The binder covers a largely helical face of a DinB-like domain-containing protein from Deinococci. This surface has a cluster of histidines in the middle, a tryptophan-rich patch on one side and a tyrosine-bearing loop on the other.

Target sequence: MSETQHWLDGIVDILREALEGGEPGQGTAFVENTGADGVRYGLLPTLARLSAAQASQEVYGTSVAGHARHTAFHLEVLIRWDRDGERGPFDWKGSFLPMQTSEEEWPAVQQRLRDAYEAVVAFEASQRSQAPNGDLSGSFAGAAAHAAYHLGAIRQLIKVVA

Starting binder: SRDELAELFRQFMRAETPEEFRQVLERAQELEQKVEQAVANGEIDDFRGGTMLSIIWAMIWVALIRSS

Modelled complex:
Amino acid sequence: MSETQHWLDGIVDILREALEGGEPGQGTAFVENTGADGVRYGLLPTLARLSAAQASQEVYGTSVAGHARHTAFHLEVLIRWDRDGERGPFDWKGSFLPMQTSEEEWPAVQQRLRDAYEAVVAFEASQRSQAPNGDLSGSFAGAAAHAAYHLGAIRQLIKVVA
Amino acid sequence: SRDELAELFRQFMRAETPEEFRQVLERAQELEQKVEQAVANGEIDDFRGGTMLSIIWAMIWVALIRSS
């Protein structure tokens, strides 16, 4: 089996850490993933602990909900770009909007993010038999880095909206 | 632009004081303009540019929080 397919799966494992956190009781390579009490610190479990009111609080014109929407959008654009051949322009600024969410909508925002994340994982799996190229592997590495970065931003926002 | 983003990111990761975050904020806003222009000029495609801009925007927002 190709060695390039093996490490490409490693890139997606970093994305998984960023989105879901690590397994309870296991270390992680990238994201501090659990506290002493087993609380997972990935993006999805972090969002699940927030109310819509907390996610809607704006600080300097942004909110947790905005970052969650944007993170989902970036993952969707990976699919639209690399799988579907769309070339934009994409509405990157608009992807954060709306900055508010209702208690009814908030679970759907989180589900959108999960759906986009799972689509990227499935797409990577579908590409394992192909010879990897720099553009595609760059897109997956970019997804992992971008998701981890927005997790960090959300962690900072949580400190001031709590 | 790539070298500038890497430098800014290292500065952001090392910043601890409000003044250091104010410096990050200023540089991030300058780089935002440069990346926007590079996309407009076709030097960077929309996906790469959008990824770079979204990282820059996140640094701006964190720096605003941390510099207060």

The 68-residue binder makes most of its contacts through its third helix. Each design adds two substitutions to the template, the best binder so far, and is judged against it. All structures and outcomes here are model predictions, untested by experiment.

Are methionine in place of the binder's Phe47 and phenylalanine in place of Ala58 expected to enhance or reduce affinity? They are expected to reduce it greatly. Originally, Phe47 nestles among the target's His74, Val77, Leu78, Trp81 and Trp92, while Ala58 meets its Tyr149. The new design has no reliable pose, so its contacts cannot tell us why.

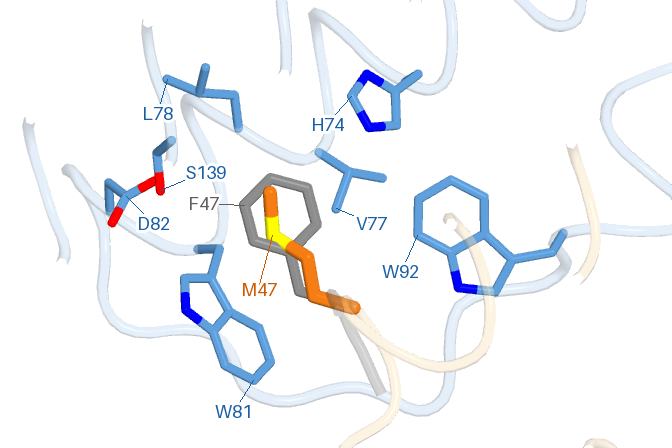
Methionine in place of Phe47 near the target's His74, Leu78, Trp81 and Trp92, with the old side chain gray, the new one orange and target residues blue. In every panel, a dashed line is a polar contact in that particular model; only those that persist from model to model count as bonds in the text.

What do aspartate in place of the binder's Glu20 and glutamine in place of Trp61 do to the interaction? They tighten it greatly in the prediction, and this design becomes the template. Position 20 has no lasting target contact. Trp61 hydrogen-bonds to the backbone of the target's Tyr60 and lies against Thr62, His67 and Phe96. Glutamine instead bonds to the target's Val59 backbone and Thr62, keeps His67 and reaches Ala153 and Leu157. The binder's Ser54 and Ala58 also gain the target's His150, suggesting that the slimmer, polar side chain lets the helix settle.

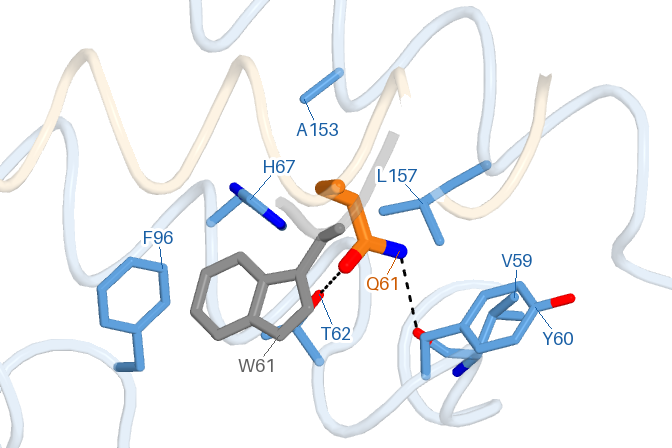
Glutamine in place of Trp61, with the target's Val59, Thr62, His67, Ala153 and Leu157.

Would tyrosine in place of the binder's Phe12 and isoleucine in place of Val39 make binding worse or better? Better, the model predicts, and both enter the template. Either ring at 12 rests on the target's Tyr149, and position 39 makes no regular contact. The binder's Asp46 gains packing against the target's Phe90, but the contacts leave the improvement largely unexplained.

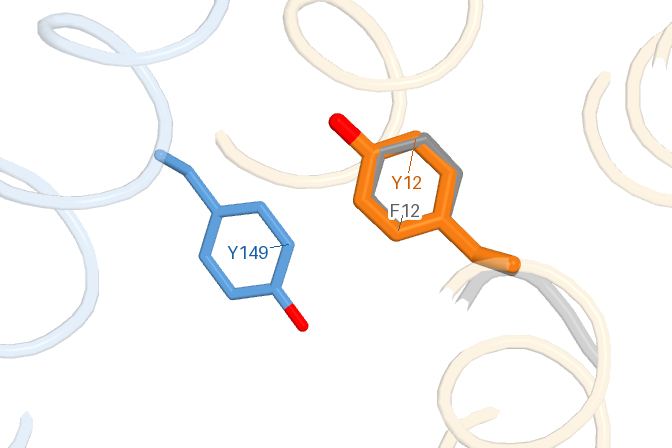
Tyrosine in place of Phe12, beside the target's Tyr149.

How do lysine in place of the binder's Glu36 and glutamate in place of Arg66 look for binding? Poor; predicted binding deteriorates. Glu36 grazes the target's Lys93, whereas lysine, possibly repelled by the like charge, does not stay in contact. Arg66 lies against the target's Gln156, which the shorter glutamate only brushes.

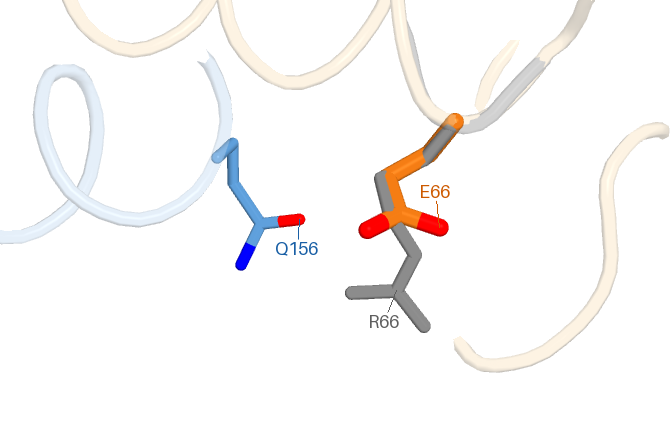
Glutamate in place of Arg66, with the target's Gln156.

Should leucine in place of the binder's Asp45 and methionine in place of Phe47 raise or lower affinity? They are expected to lower it. Leucine keeps aspartate's contact with the target's Trp81, but methionine loses the target's His74, Val77 and Trp92. A flexible chain probably fills this pocket less well than a flat ring.

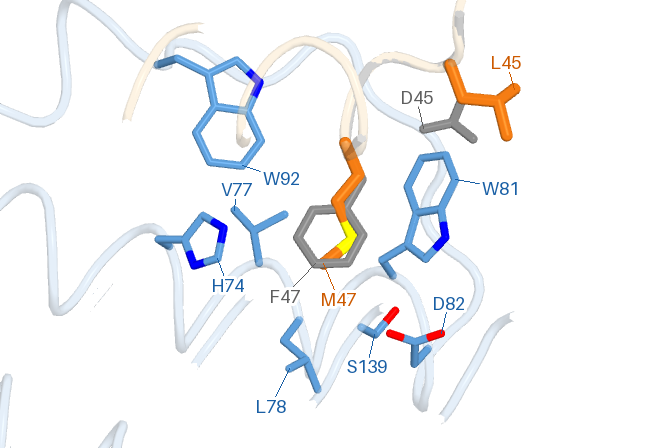
Methionine in place of Phe47 and leucine in place of Asp45, with the target's His74, Leu78, Trp81 and Trp92.

What happens to the interaction with tyrosine in place of the binder's Asp46 and phenylalanine in place of Leu64? It is predicted to loosen. Aspartate's side chain hydrogen-bonds to the target's Trp92 and Phe90 backbone, and tyrosine gives up both bonds while adding contact with Gly88. Phe64 touches the target's Val59 as well as Tyr60. The extra packing apparently cannot replace the polar pairing.

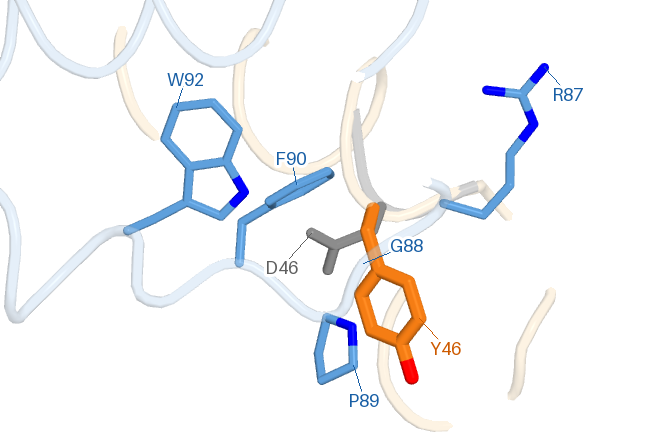
Tyrosine in place of Asp46, with the target's Gly88, Pro89, Phe90 and Trp92.

Would the binder do worse or better with tyrosine in place of Ile55 and isoleucine in place of Leu64? Much worse, by prediction. Tyrosine still meets the target's His146 and Tyr149, but the binder's Ser54 loses its bonds to the target's His70 and His150, as though the ring displaces the helix. Ile64 also slips off the target's Tyr60.

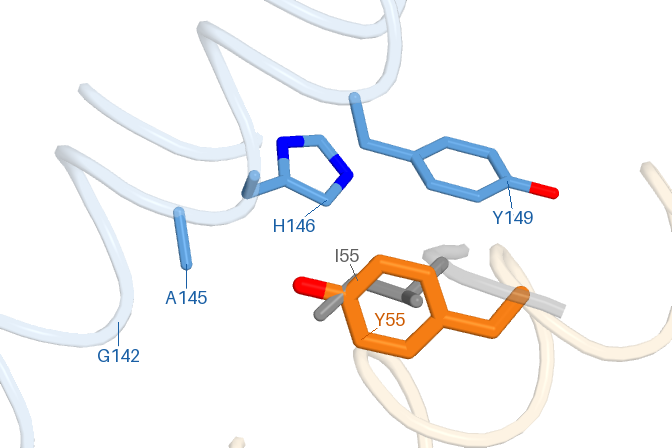
Tyrosine in place of Ile55, with the target's His146 and Tyr149.

How do phenylalanine in place of the binder's Asp45 and isoleucine in place of Val62 look? Very poor, with a large computed drop in binding. Phe45 stays on the target's Trp81, and Ile62 adds its Gly152 to Ala153 and Gln156. Yet the binder's Tyr12, Asp46 and Ile55 each lose a contact, so the added bulk may disturb the fit.

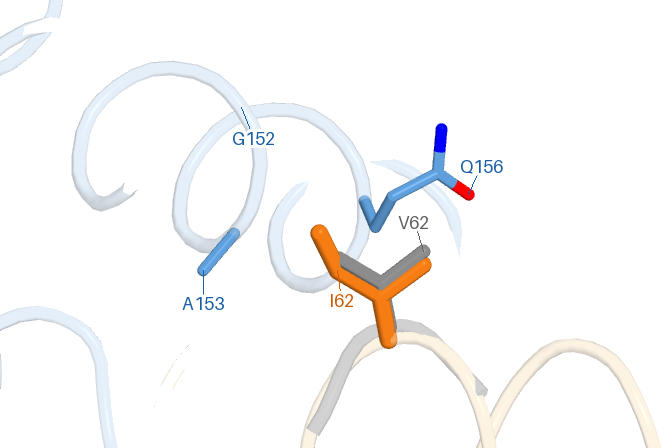
Isoleucine in place of Val62, with the target's Gly152, Ala153 and Gln156.

Are methionine in place of the binder's Phe9 and leucine in place of Ile55 expected to enhance or reduce affinity? Neither, and the template stands. Methionine keeps the target's Tyr149, while leucine keeps its His146 and Tyr149 and adds Ala145. Both substitutions preserve hydrophobic packing, which plausibly explains the tie.

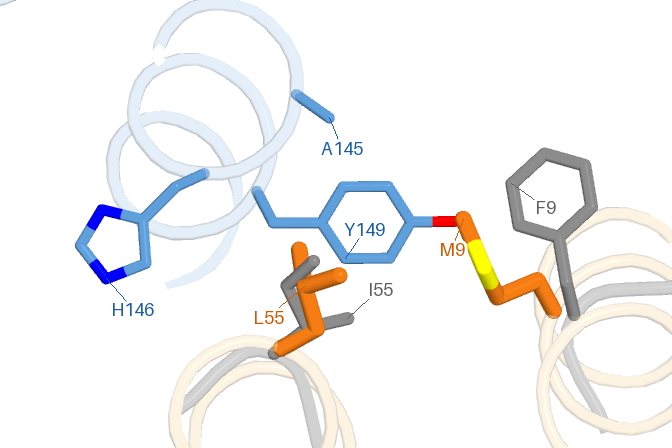
Leucine in place of Ile55 and methionine in place of Phe9, with the target's Ala145, His146 and Tyr149.

What do serine in place of the binder's Thr51 and threonine in place of Ser54 do to the interaction? They loosen it sharply in the model. Serine keeps the hydrogen bond to the target's His74 but loses the packing. Thr54 gains the target's His146 and Trp92, yet both it and the binder's Ala58 lose the target's His150. A branched side chain may crowd the histidine cluster.

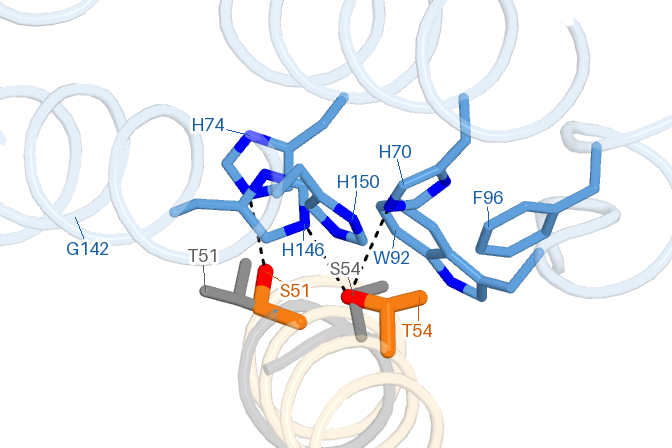
Threonine in place of Ser54 and serine in place of Thr51, with the target's His70, His74, His146 and His150.

Would tyrosine in place of the binder's Gly50 and leucine in place of Arg66 hurt or help? They are predicted to hurt. Leucine retains the target's Gln156, and tyrosine presses on its Trp92, which glycine only skims. The binder's Asp46 loses its packing and its backbone hydrogen bond, perhaps because the new ring pushes it aside.

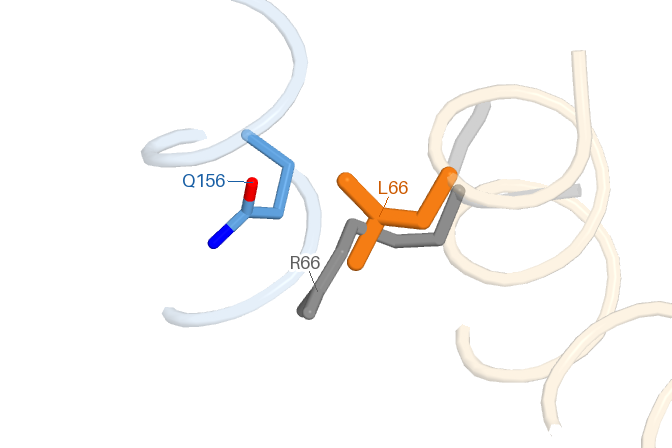
Leucine in place of Arg66, beside the target's Gln156.

How do phenylalanine in place of the binder's Asp46 and methionine in place of Ile55 look for binding? Unfavorable; modelled binding weakens. Methionine keeps isoleucine's partners and adds the target's Ala145. Phenylalanine, like tyrosine earlier, covers the target's Gly88, Pro89 and Phe90 but cannot form aspartate's side-chain hydrogen bonds, the likelier cause.

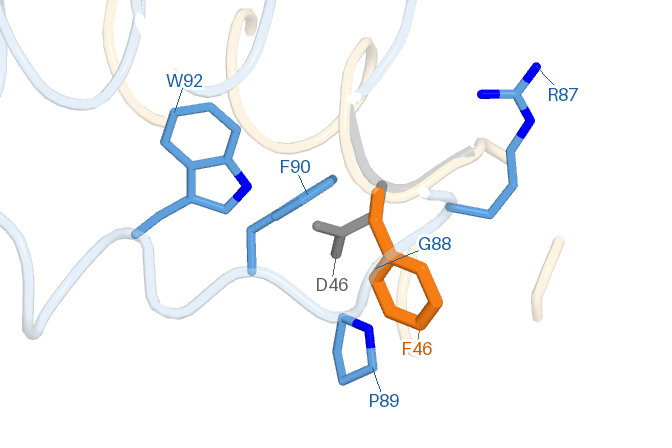
Phenylalanine in place of Asp46, with the target's Gly88, Pro89, Phe90 and Trp92.

Should glutamine in place of the binder's Ile55 and valine in place of Leu64 raise or lower affinity? They are expected to lower it steeply. Valine still reaches the target's Tyr60. Glutamine keeps the target's Tyr149 but loses His146, and the binder's Ser54 and Ala58 part from the target's His150. A polar amide seems ill suited to packing between these rings.

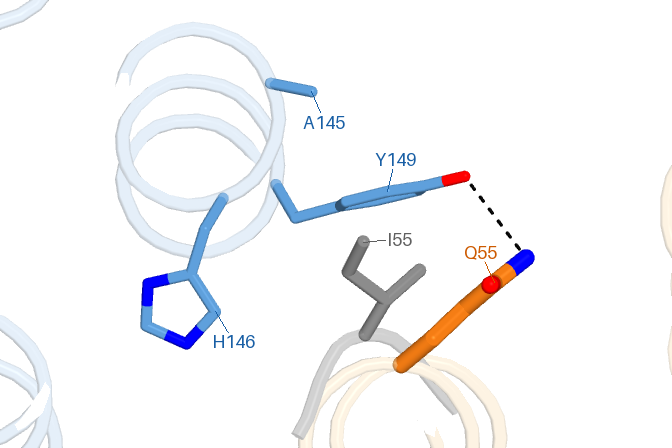
Glutamine in place of Ile55, with the target's Ala145, His146 and Tyr149.

What becomes of the interaction with glutamate in place of the binder's Asp46 and leucine in place of Phe47? It is predicted to loosen greatly. Glutamate retains hydrogen bonds to the target's Phe90 and Trp92, though it loses Pro89 and the bond from its own backbone. Leucine touches only the target's Trp81, apparently leaving most of the pocket empty.

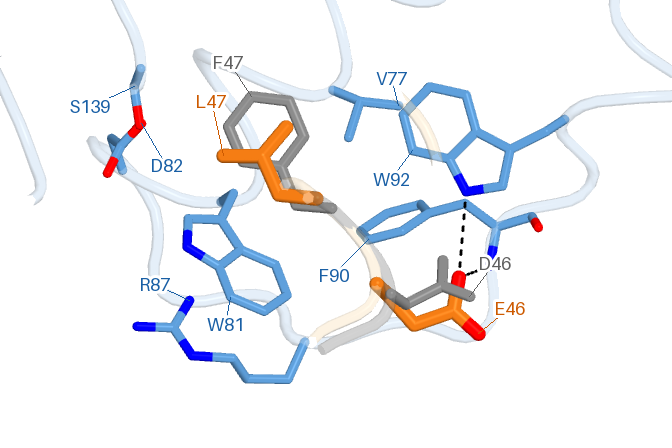
Glutamate in place of Asp46 and leucine in place of Phe47, with the target's Trp81, Phe90 and Trp92.

Would tyrosine in place of the binder's Phe47 and lysine in place of Leu64 make binding worse or better? Neither, in the model, so the template stays. Tyrosine preserves phenylalanine's contacts and adds the target's Ser139, supporting the idea that this pocket prefers a ring. Lysine lies against the target's Tyr60 as leucine does, presumably using its hydrocarbon stem.

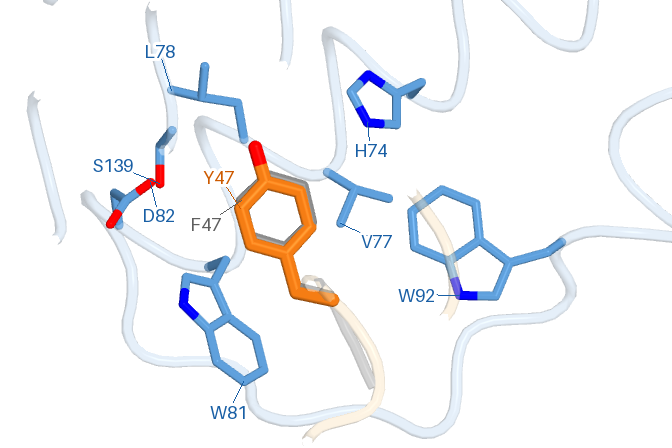
Tyrosine in place of Phe47, with the target's His74, Leu78, Trp81, Trp92 and Ser139.

How do methionine in place of the binder's Phe9 and glycine in place of Ser54 look? Promising: predicted binding improves, and this becomes the template. Methionine stays on the target's Tyr149. Glycine gives up serine's contacts with the target's His70 but keeps the backbone bond to His150, and the binder's Trp57 now meets that His70. The binder's Gln61 switches a hydrogen bond from the target's Thr62 to His67. Since Met9 also appears in an earlier tie, the room freed at 54 is the likelier cause, though it is not tested alone.

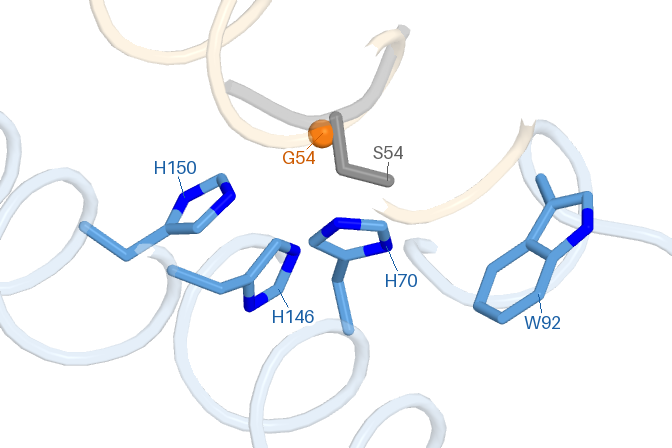
Glycine in place of Ser54, with the target's His70, Trp92, His146 and His150.

Are glutamate in place of the binder's Ile55 and lysine in place of Leu64 expected to enhance or reduce affinity? They are expected to reduce it greatly. Glutamate trades packing on the target's His146 for a hydrogen bond to His150, and lysine here loses the target's Tyr60. The binder's Arg48, Thr51 and Gln61 lose contacts too. Burying a charge at 55 probably costs more than the new bond repays.

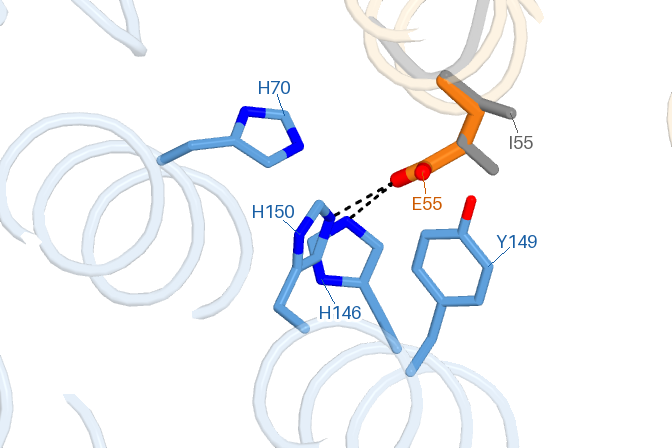
Glutamate in place of Ile55, with the old binder overlaid on the new pose beside the target's His146, Tyr149 and His150.

The best design carries Met9, Tyr12, Asp20, Ile39, Gly54 and Gln61. It has a confidently modelled interface and is predicted to bind far better than the starting binder.

Final binder: SRDELAELMRQYMRAETPEDFRQVLERAQELEQKVEQAIANGEIDDFRGGTMLGIIWAMIQVALIRSS

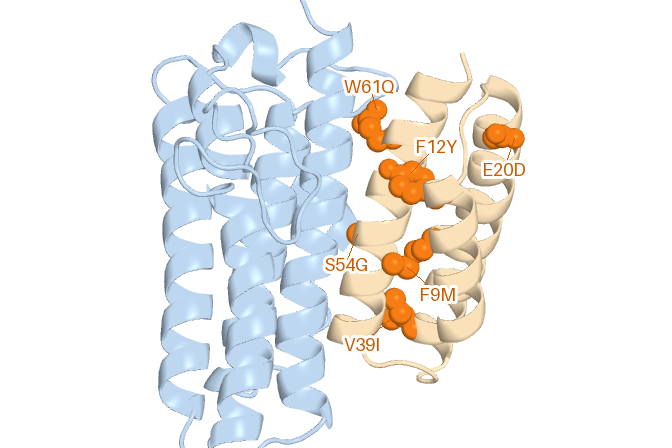
The final complex, with the target pale blue, the binder pale orange and side chains that differ from the start as orange spheres.

Although paired substitutions leave individual credit uncertain, the predictions favor a third helix lying close against the target's histidines. At one end, they favor phenylalanine or tyrosine at binder position 47 for the pocket around the target's Trp81, and aspartate at 46 for hydrogen bonds to its Phe90 backbone and Trp92. In the middle, they favor threonine at 51 against the target's His74, glycine at 54, and isoleucine or leucine at 55 against its His146 and Tyr149. Binder positions 9 and 12 also cover that tyrosine. At the other end, they favor glutamine at 61, hydrogen-bonding beside the target's Val59 and His67.

The predictions argue against non-aromatic residues at binder position 47, rings at 46, polar or aromatic residues at 55, and added bulk at 50, 54 or 62. Extra local packing often comes with lost contacts elsewhere, so each substitution is best judged by how the whole helix sits.